Target, the molybdopterin synthase sulfur carrier subunit from Cyanophyceae: MPEPISITVKLFAIYQEAYGQPEVQWQFSEGATVGAVRDRALAEHPKLEAWRDRTRLGLNLQFVADDTPLKDGDEVVLIPPVSGG

Starting antibody Fv (each chain numbered sequentially; H: marks heavy, L: light, and target residues have no prefix): VH: QVQLVQSGAEVKKPGASVKVSCKASGYTFSTSYLGWFRQAPGQGLEWIGDILPTFGLTNYNEIFKGKATMTADTSTNTAYMELSSLRSEDTAVYYCSRLLSGGIADYWGQGTLVTVSS VL: DIQMTQRPDSLSASVGDRVTMSCKSSQSIYDSASGKNLLTWYQQKPGQPPKLLIYWADKLESGVPDRFSGSGSGTDFTFTISSLQPEDIATYYCQNSYTKTLTFGQGTKVEIK

Predicted starting complex, target first:
Amino acid sequence: MPEPISITVKLFAIYQEAYGQPEVQWQFSEGATVGAVRDRALAEHPKLEAWRDRTRLGLNLQFVADDTPLKDGDEVVLIPPVSGG
Amino acid sequence: QVQLVQSGAEVKKPGASVKVSCKASGYTFSTSYLGWFRQAPGQGLEWIGDILPTFGLTNYNEIFKGKATMTADTSTNTAYMELSSLRSEDTAVYYCSRLLSGGIADYWGQGTLVTVSS
Amino acid sequence: DIQMTQRPDSLSASVGDRVTMSCKSSQSIYDSASGKNLLTWYQQKPGQPPKLLIYWADKLESGVPDRFSGSGSGTDFTFTISSLQPEDIATYYCQNSYTKTLTFGQGTKVEIK
Repeated sequence: MPEPISITVKLFAIYQEAYGQPEVQWQFSEGATVGAVRDRALAEHPKLEAWRDRTRLGLNLQFVADDTPLKDGDEVVLIPPVSGG
Repeated sequence: QVQLVQSGAEVKKPGASVKVSCKASGYTFSTSYLGWFRQAPGQGLEWIGDILPTFGLTNYNEIFKGKATMTADTSTNTAYMELSSLRSEDTAVYYCSRLLSGGIADYWGQGTLVTVSS
Repeated sequence: DIQMTQRPDSLSASVGDRVTMSCKSSQSIYDSASGKNLLTWYQQKPGQPPKLLIYWADKLESGVPDRFSGSGSGTDFTFTISSLQPEDIATYYCQNSYTKTLTFGQGTKVEIK
């Protein structure tokens, strides 16, 4: 049984507004990717789904692709744009 | 209390540069967008750009690319905007503002007058 | 970019009058993802920075008197002062934030007769 990994998620703009706080500490299964962090946020706050394709994903202060693997202690950021459309 | 306090008025000659500061307090500076705007005398408002201090992530109005450079220092909660190659038509009041989701400017600095004259 | 056109450029009214002005965008600024019209109204008094009054076209900012209101959708928006007060002398600006470039109307100046 893989041990869970613990991830710090920093929340910006609309994500921070939705959660009411600037960051959360989440656990994921070993082998999870950065995209899983966004997917969880959108599952918990479905109205944010519109921001899925406009959200940039950062890992340890670098922008990364969705399929980038997570490791225990990683810091993920979810950054939407300021404007709408 | 959210506050944005800008640096003082500047008088410059054409061709010079100016750097305006905006010191933020009362909110989380590093994870909130901060916008820059200008207003020429007797004119309306014009968006210059915005910055997300974490990562230094910037968006510029196309007409200000190469003219304005925005930076932020999260250790001092201060944003900066530098204008280069000043011309007389750059005479304006320059504002910083906090930008909420949806591009809503809910708190504004007091403004910085930049006068460019020969 | 989206152009924002305000009408009238200026108006003069008496204390207690209902004041109405319009803001028209060159294309729709309704954001289907959020379900909001991304239009903001600001008040600017001489020598002061702009002040947020209304966001999402029709939502009143906290602490703003309820004599101010906004309405409209898509491309046509209206700002109303139900009973003009002396302290409402200002220029009022609408702002689009649907597009990447944030754009403002030219302003409507309100004066007391």

All structures and binding effects here were model predictions, and experiments might show otherwise.

## Mutant 1

H:S32Y, H:F55L and L:A33P were introduced together. H:S32 had made no stable contact, H:F55 had lain against L61, F63, V77 and I79, and L:A33 against A50. Predicted binding showed a gain over the starting design, and this mutant became the running best.

H:Y32 hydrogen-bonded to Q16 in place of H:T31, and L:P33 reached both A50 and R54. H:L55 kept only I79, which H:L57 now also touched. The added contacts may have outweighed the lost aromatic packing, though no mutation could be credited alone.

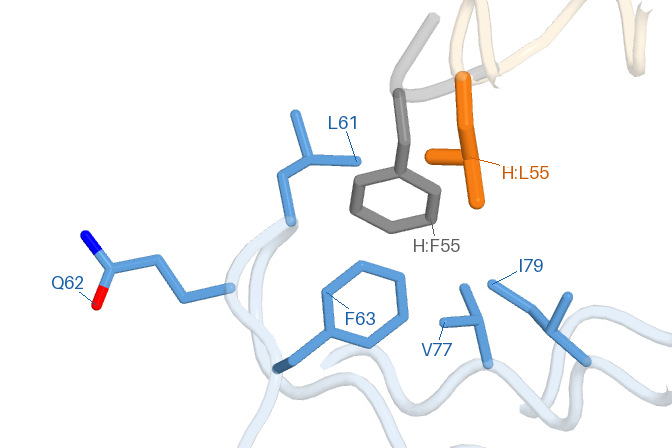
H:F55L near L61, Q62, F63, V77 and I79, with the old side chain gray, the new one orange and target residues blue. Throughout, dashed lines are the polar contacts of just the one model drawn; some don't hold up in repeat predictions, and the text doesn't count them.

## Mutant 2

H:D50M replaced a CDR-H2 aspartate that had only grazed V82. The computed consequence for complex formation was a large loss. No reliable bound arrangement emerged, and so slight an original contact did not explain the result.

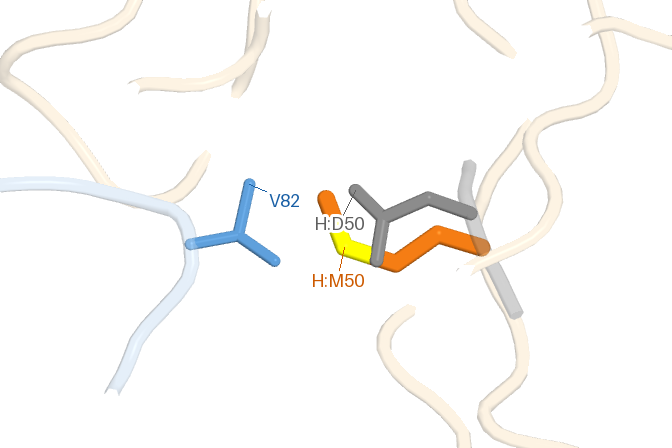
H:D50M beside V82.

## Mutant 3

H:G102V, L:P33I and L:Y98H were combined. H:G102 and L:Y98 had formed backbone hydrogen bonds with V82 and G85, respectively, and L:P33 had rested on A50 and R54. After these mutations, the antibody was predicted to bind far more loosely. It could not be placed on the target with confidence, leaving the cause unresolved.

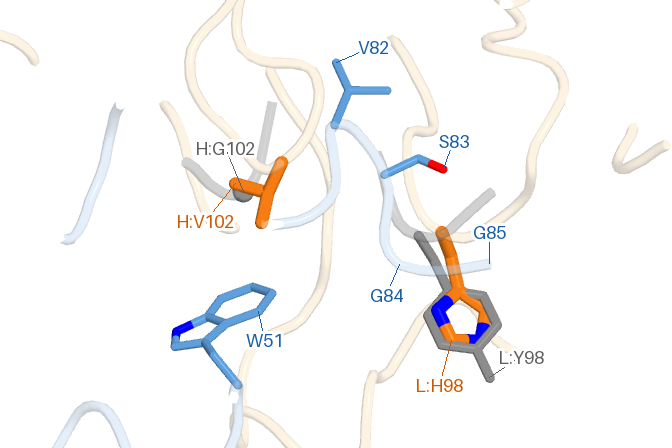
H:G102V and L:Y98H with W51 and V82 through G85.

## Mutant 4

This mutant carried H:T54G, L:S34T and L:S97G. H:T54 had contacted F12, L:S34 had brushed A50 and R54, and L:S97 had shared a backbone hydrogen bond with G84. Set against the running best, it was a much stronger predicted binder, and all three mutations were carried forward.

L:T34 packed against A50 and W51, plausibly helped by its added methyl group. L:G97 kept its bond, while H:G54 largely withdrew from F12. Elsewhere, H:T31 gained packing with Q16 and P22, L:T99 bonded to S83, and H:S101 lost its hydrogen bonds to I14 and E17. The glycines may have let the loops settle better, but individual contributions were not separated.

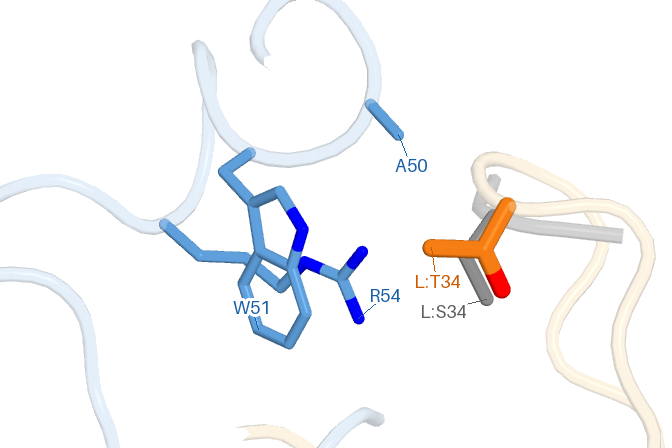
L:S34T with A50, W51 and R54.

## Mutant 5

H:Y32N, H:G102F and L:T34E altered residues that had engaged, respectively, Q16 and E17, the V82 backbone, and A50 and W51. Modelled binding showed a large loss relative to the running best.

H:F102 kept the backbone bond and added packing with W51 and G84, but H:N32 scarcely reached Q16 and L:E34 lost W51. A carboxylate may suit that nonpolar patch poorly, although any of the three mutations could have contributed.

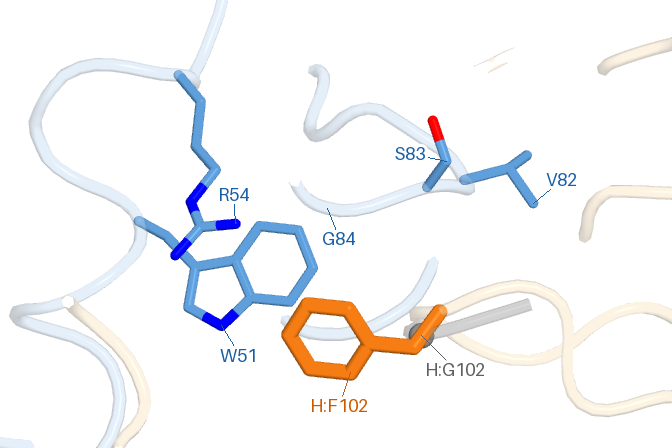
H:G102F with W51, R54 and V82 through G84.

## Mutant 6

H:S101F replaced a CDR-H3 serine that had touched I14 and W51. The predicted effect on complex formation was a gain, making this the running best.

The phenylalanine contacted W51, R54, S83 and G84. L:D31 gained a hydrogen bond to the G85 backbone, while L:T99 lost its bond to S83. The large ring probably filled space between W51 and the target's C-terminal tail that serine could not.

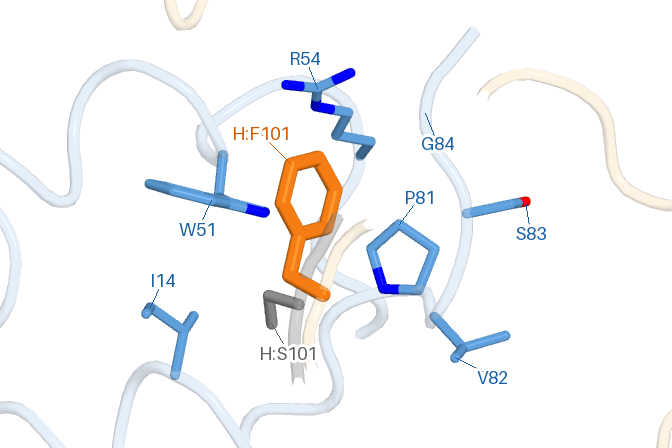
H:S101F among I14, W51, R54 and P81 through G84.

## Mutant 7

L:P33S removed the CDR-L1 proline that had rested against A50 and R54. After this mutation, much looser binding was expected. Serine only skimmed both residues, and the bond from L:D31 to G85 disappeared. Proline likely supplied both a nonpolar surface and a backbone restraint that positioned the loop.

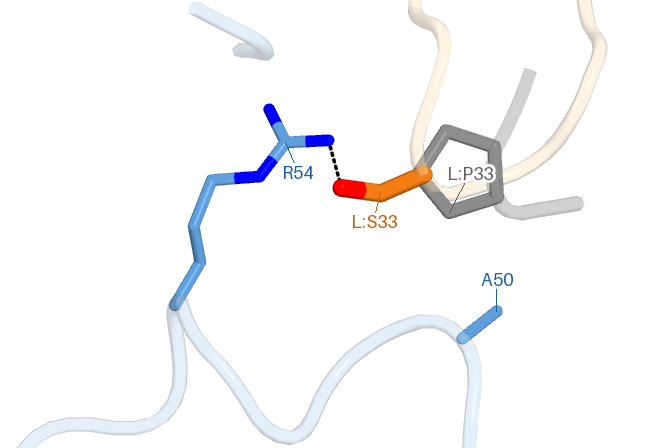
L:P33S beside A50 and R54.

## Mutant 8

H:L55K accompanied the reversions H:F101S and L:P33A. The leucine had contacted F12 and I79, the phenylalanine W51, R54 and the tail, and the proline A50 and R54. Compared with the running best, this mutant was modelled as a far weaker binder.

H:K55 retained both partners, but H:S101 kept only W51 and L:A33 made marginal contact. Losing both rings probably mattered, and a charge beside hydrophobic residues may have added to the cost.

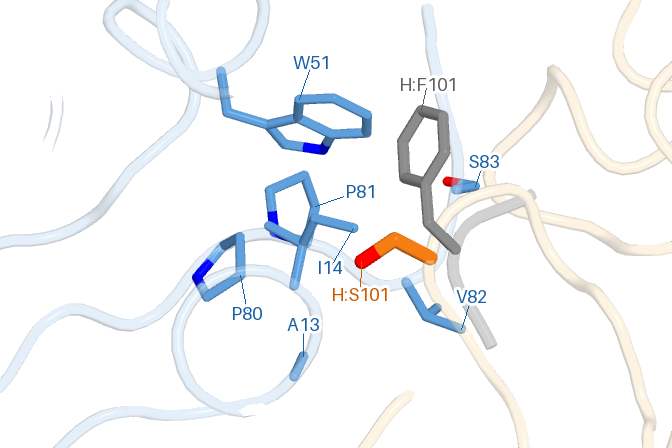
H:F101S with A13, I14, W51 and P80 through S83.

## Mutant 9

H:L55V shortened the CDR-H2 side chain lying against F12 and I79. Predicted binding was at parity with the running best, and leucine was retained. Valine reached the same residues, suggesting that either aliphatic side chain covered this hydrophobic surface adequately.

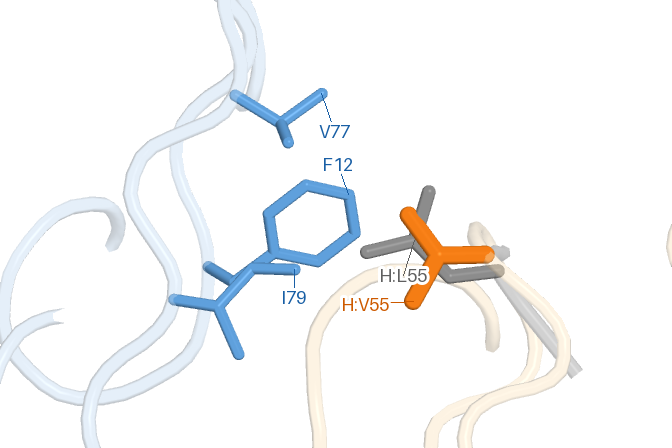
H:L55V with F12, V77 and I79.

## Mutant 10

H:G54L, L:L38F and L:Y98R were made together. H:G54 had grazed F12 and L:L38 had grazed G84, whereas L:Y98 had both packed against and hydrogen-bonded to G84 and G85. The computed result for complex formation was a large loss.

L:R98 kept the backbone bonds without the packing, although L:F38 now contacted G84. H:L54 met L61, and H:T31 lost A13, Q16 and P22. The added bulk may have reseated the antibody at the expense of CDR-H1.

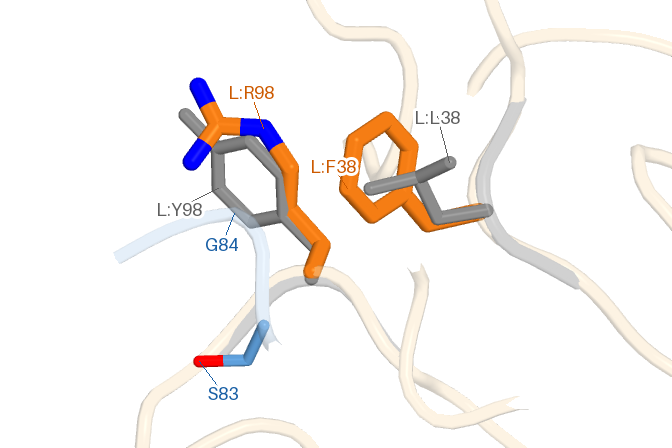
L:Y98R and L:L38F near S83 and G84, with the old binder superposed on the new pose.

## Mutant 11

H:Y32S, L:P33A and L:G97S restored three starting residues. The tyrosine had engaged Q16 and E17, the proline A50 and R54, and the glycine the G84 backbone. After these reversions, the antibody was predicted to bind much less tightly. No dependable complex was obtained, so contacts could not reveal which change mattered.

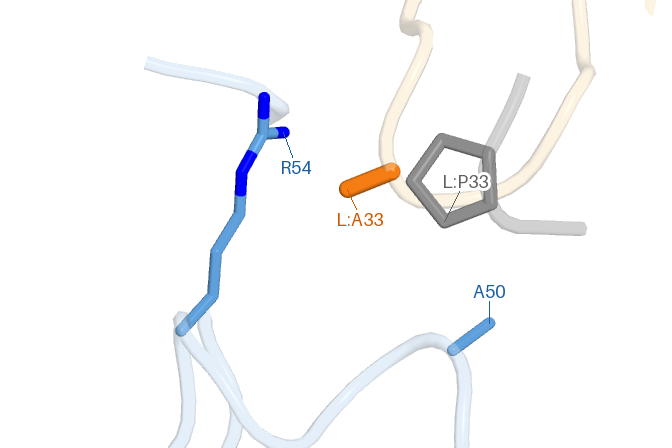
L:P33A beside A50 and R54.

## Mutant 12

L:P33D placed a negative charge where proline had contacted A50 and R54. Against the running best, the mutant was a far weaker predicted binder. Aspartate formed a salt bridge with R54, but the A50 packing and the bond from L:D31 to G85 were lost. Charge pairing apparently could not replace proline's shape and rigidity.

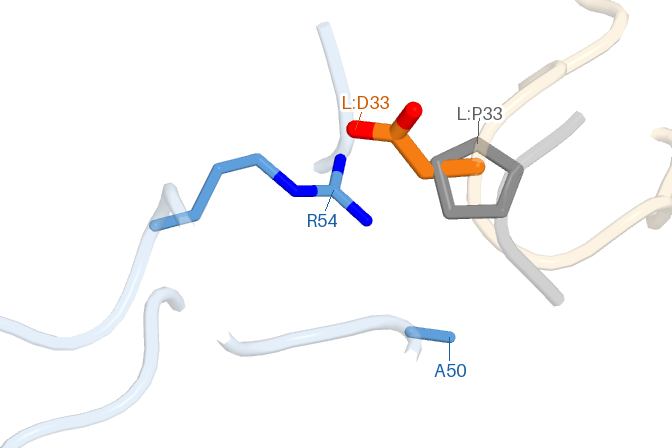
L:P33D with A50 and R54.

## Mutant 13

H:N59G, H:L100F and L:T99S changed residues that had only brushed the target: H:N59 at V82, H:L100 at E17 and V82, and L:T99 at S83. Computed binding roughly matched the running best, and the mutations were not kept.

H:F100 packed against E17, H:G59 had no persistent contact, and L:S99 remained marginal. These positions may have contributed little, or their effects may have cancelled.

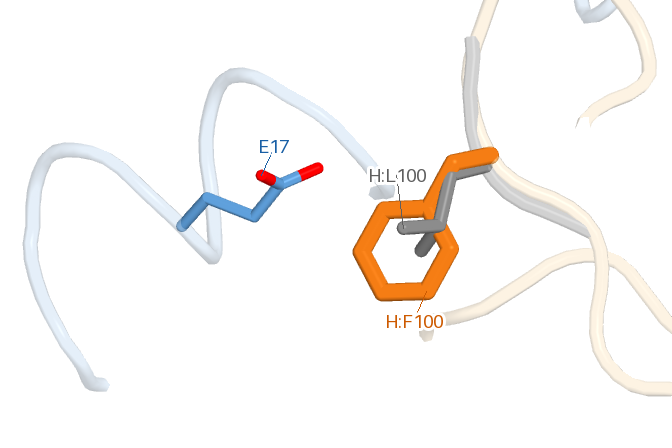
H:L100F beside E17.

## Mutant 14

H:T31L replaced a threonine that had nestled among F12, Q16 and P22 and shared a backbone hydrogen bond with A13. The predicted consequence for complex formation was a large loss.

The antibody shifted, leaving H:L31 only grazing V77. H:Y32 moved onto F12 and lost its Q16 bond and E17 packing, while H:Y33 lost its bond to P80. Leucine was probably too large for the site and displaced the loop.

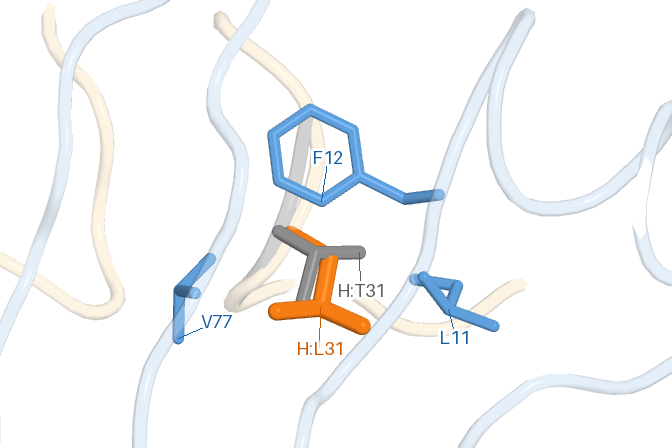
H:T31L with L11, F12 and V77, the old binder superposed on the new pose.

## Mutant 15

H:Y32S, now alone, removed the tyrosine that had bonded to Q16 and lain against Q16 and E17. Afterward, the antibody was expected to bind about as before, and tyrosine was retained.

Serine made no lasting contact, so the tyrosine's interactions apparently added little. This pointed toward the light-chain reversions as the source of the loss in mutant 11.

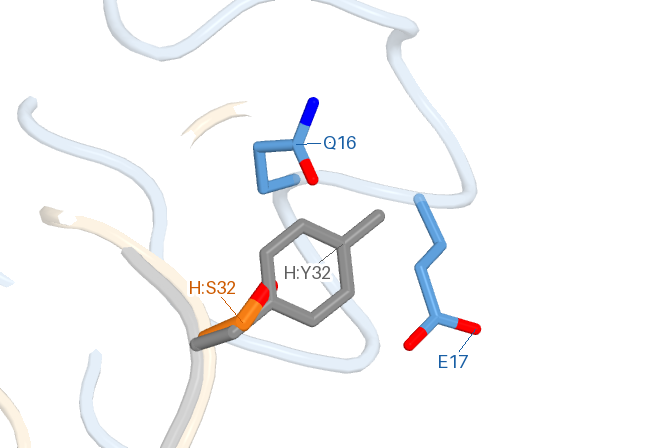
H:Y32S with Q16 and E17.

## Mutant 16

L:G97T added a branched side chain where the CDR-L3 backbone had hydrogen-bonded to G84. Set against the running best, this mutant was computed to be a much weaker binder. No trustworthy placement was found. Since both serine and glycine had supported the bond earlier, threonine's branching may have crowded or distorted the loop.

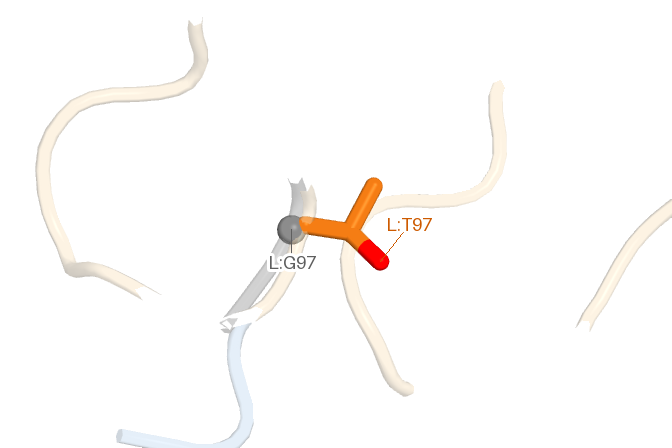
L:G97T, with no target residue near enough to be drawn.

## Final design and target preferences

The best design was mutant 6, predicted to bind far better than the start, with a confidently modelled interface. It carried H:S32Y, H:T54G, H:F55L, H:S101F, L:A33P, L:S34T and L:S97G.

Final sequence: VH: QVQLVQSGAEVKKPGASVKVSCKASGYTFSTYYLGWFRQAPGQGLEWIGDILPGLGLTNYNEIFKGKATMTADTSTNTAYMELSSLRSEDTAVYYCSRLLFGGIADYWGQGTLVTVSS VL: DIQMTQRPDSLSASVGDRVTMSCKSSQSIYDSPTGKNLLTWYQQKPGQPPKLLIYWADKLESGVPDRFSGSGSGTDFTFTISSLQPEDIATYYCQNGYTKTLTFGQGTKVEIK

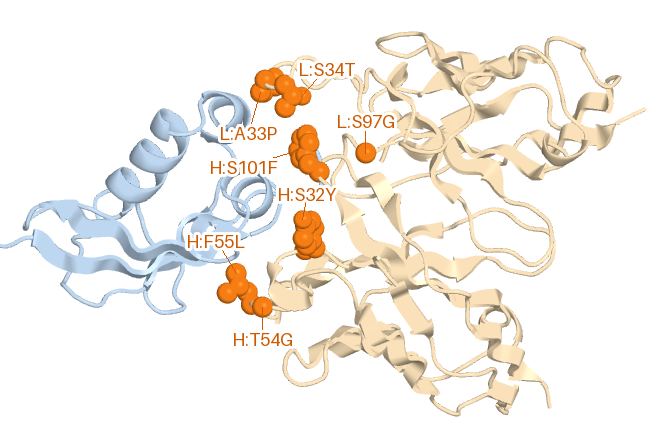
The final complex, with the target pale blue, the binder pale orange and side chains that differ from the start as orange spheres.

The predictions favored a binder that held the target's C-terminal tail by its backbone, through H:Y33 at P80, H:G102 and H:G103 at V82, and L:G97 and L:Y98 at the terminal glycines. Beside this grip, single mutations supported an aromatic ring at H:101 between W51 and the tail, and proline at L:33 against A50 and R54. They also supported a compact threonine at H:31 among F12, Q16 and P22. L:D31 paired with R54, and H:L52, H:L55 and H:L57 covered the hydrophobic F12, F63 and I79 surface. Valine served equally at H:55, as did serine at H:32. Support for H:G54, H:G102, L:T34 and L:Y98 over their alternatives came only from combined mutations.

The predictions disfavored leucine at H:31, threonine at L:97, methionine in place of H:D50, and serine or aspartate at L:33, even when a salt bridge resulted. Overall, they favored close fit and, by inference, preserved loop shape over simply adding polar contacts.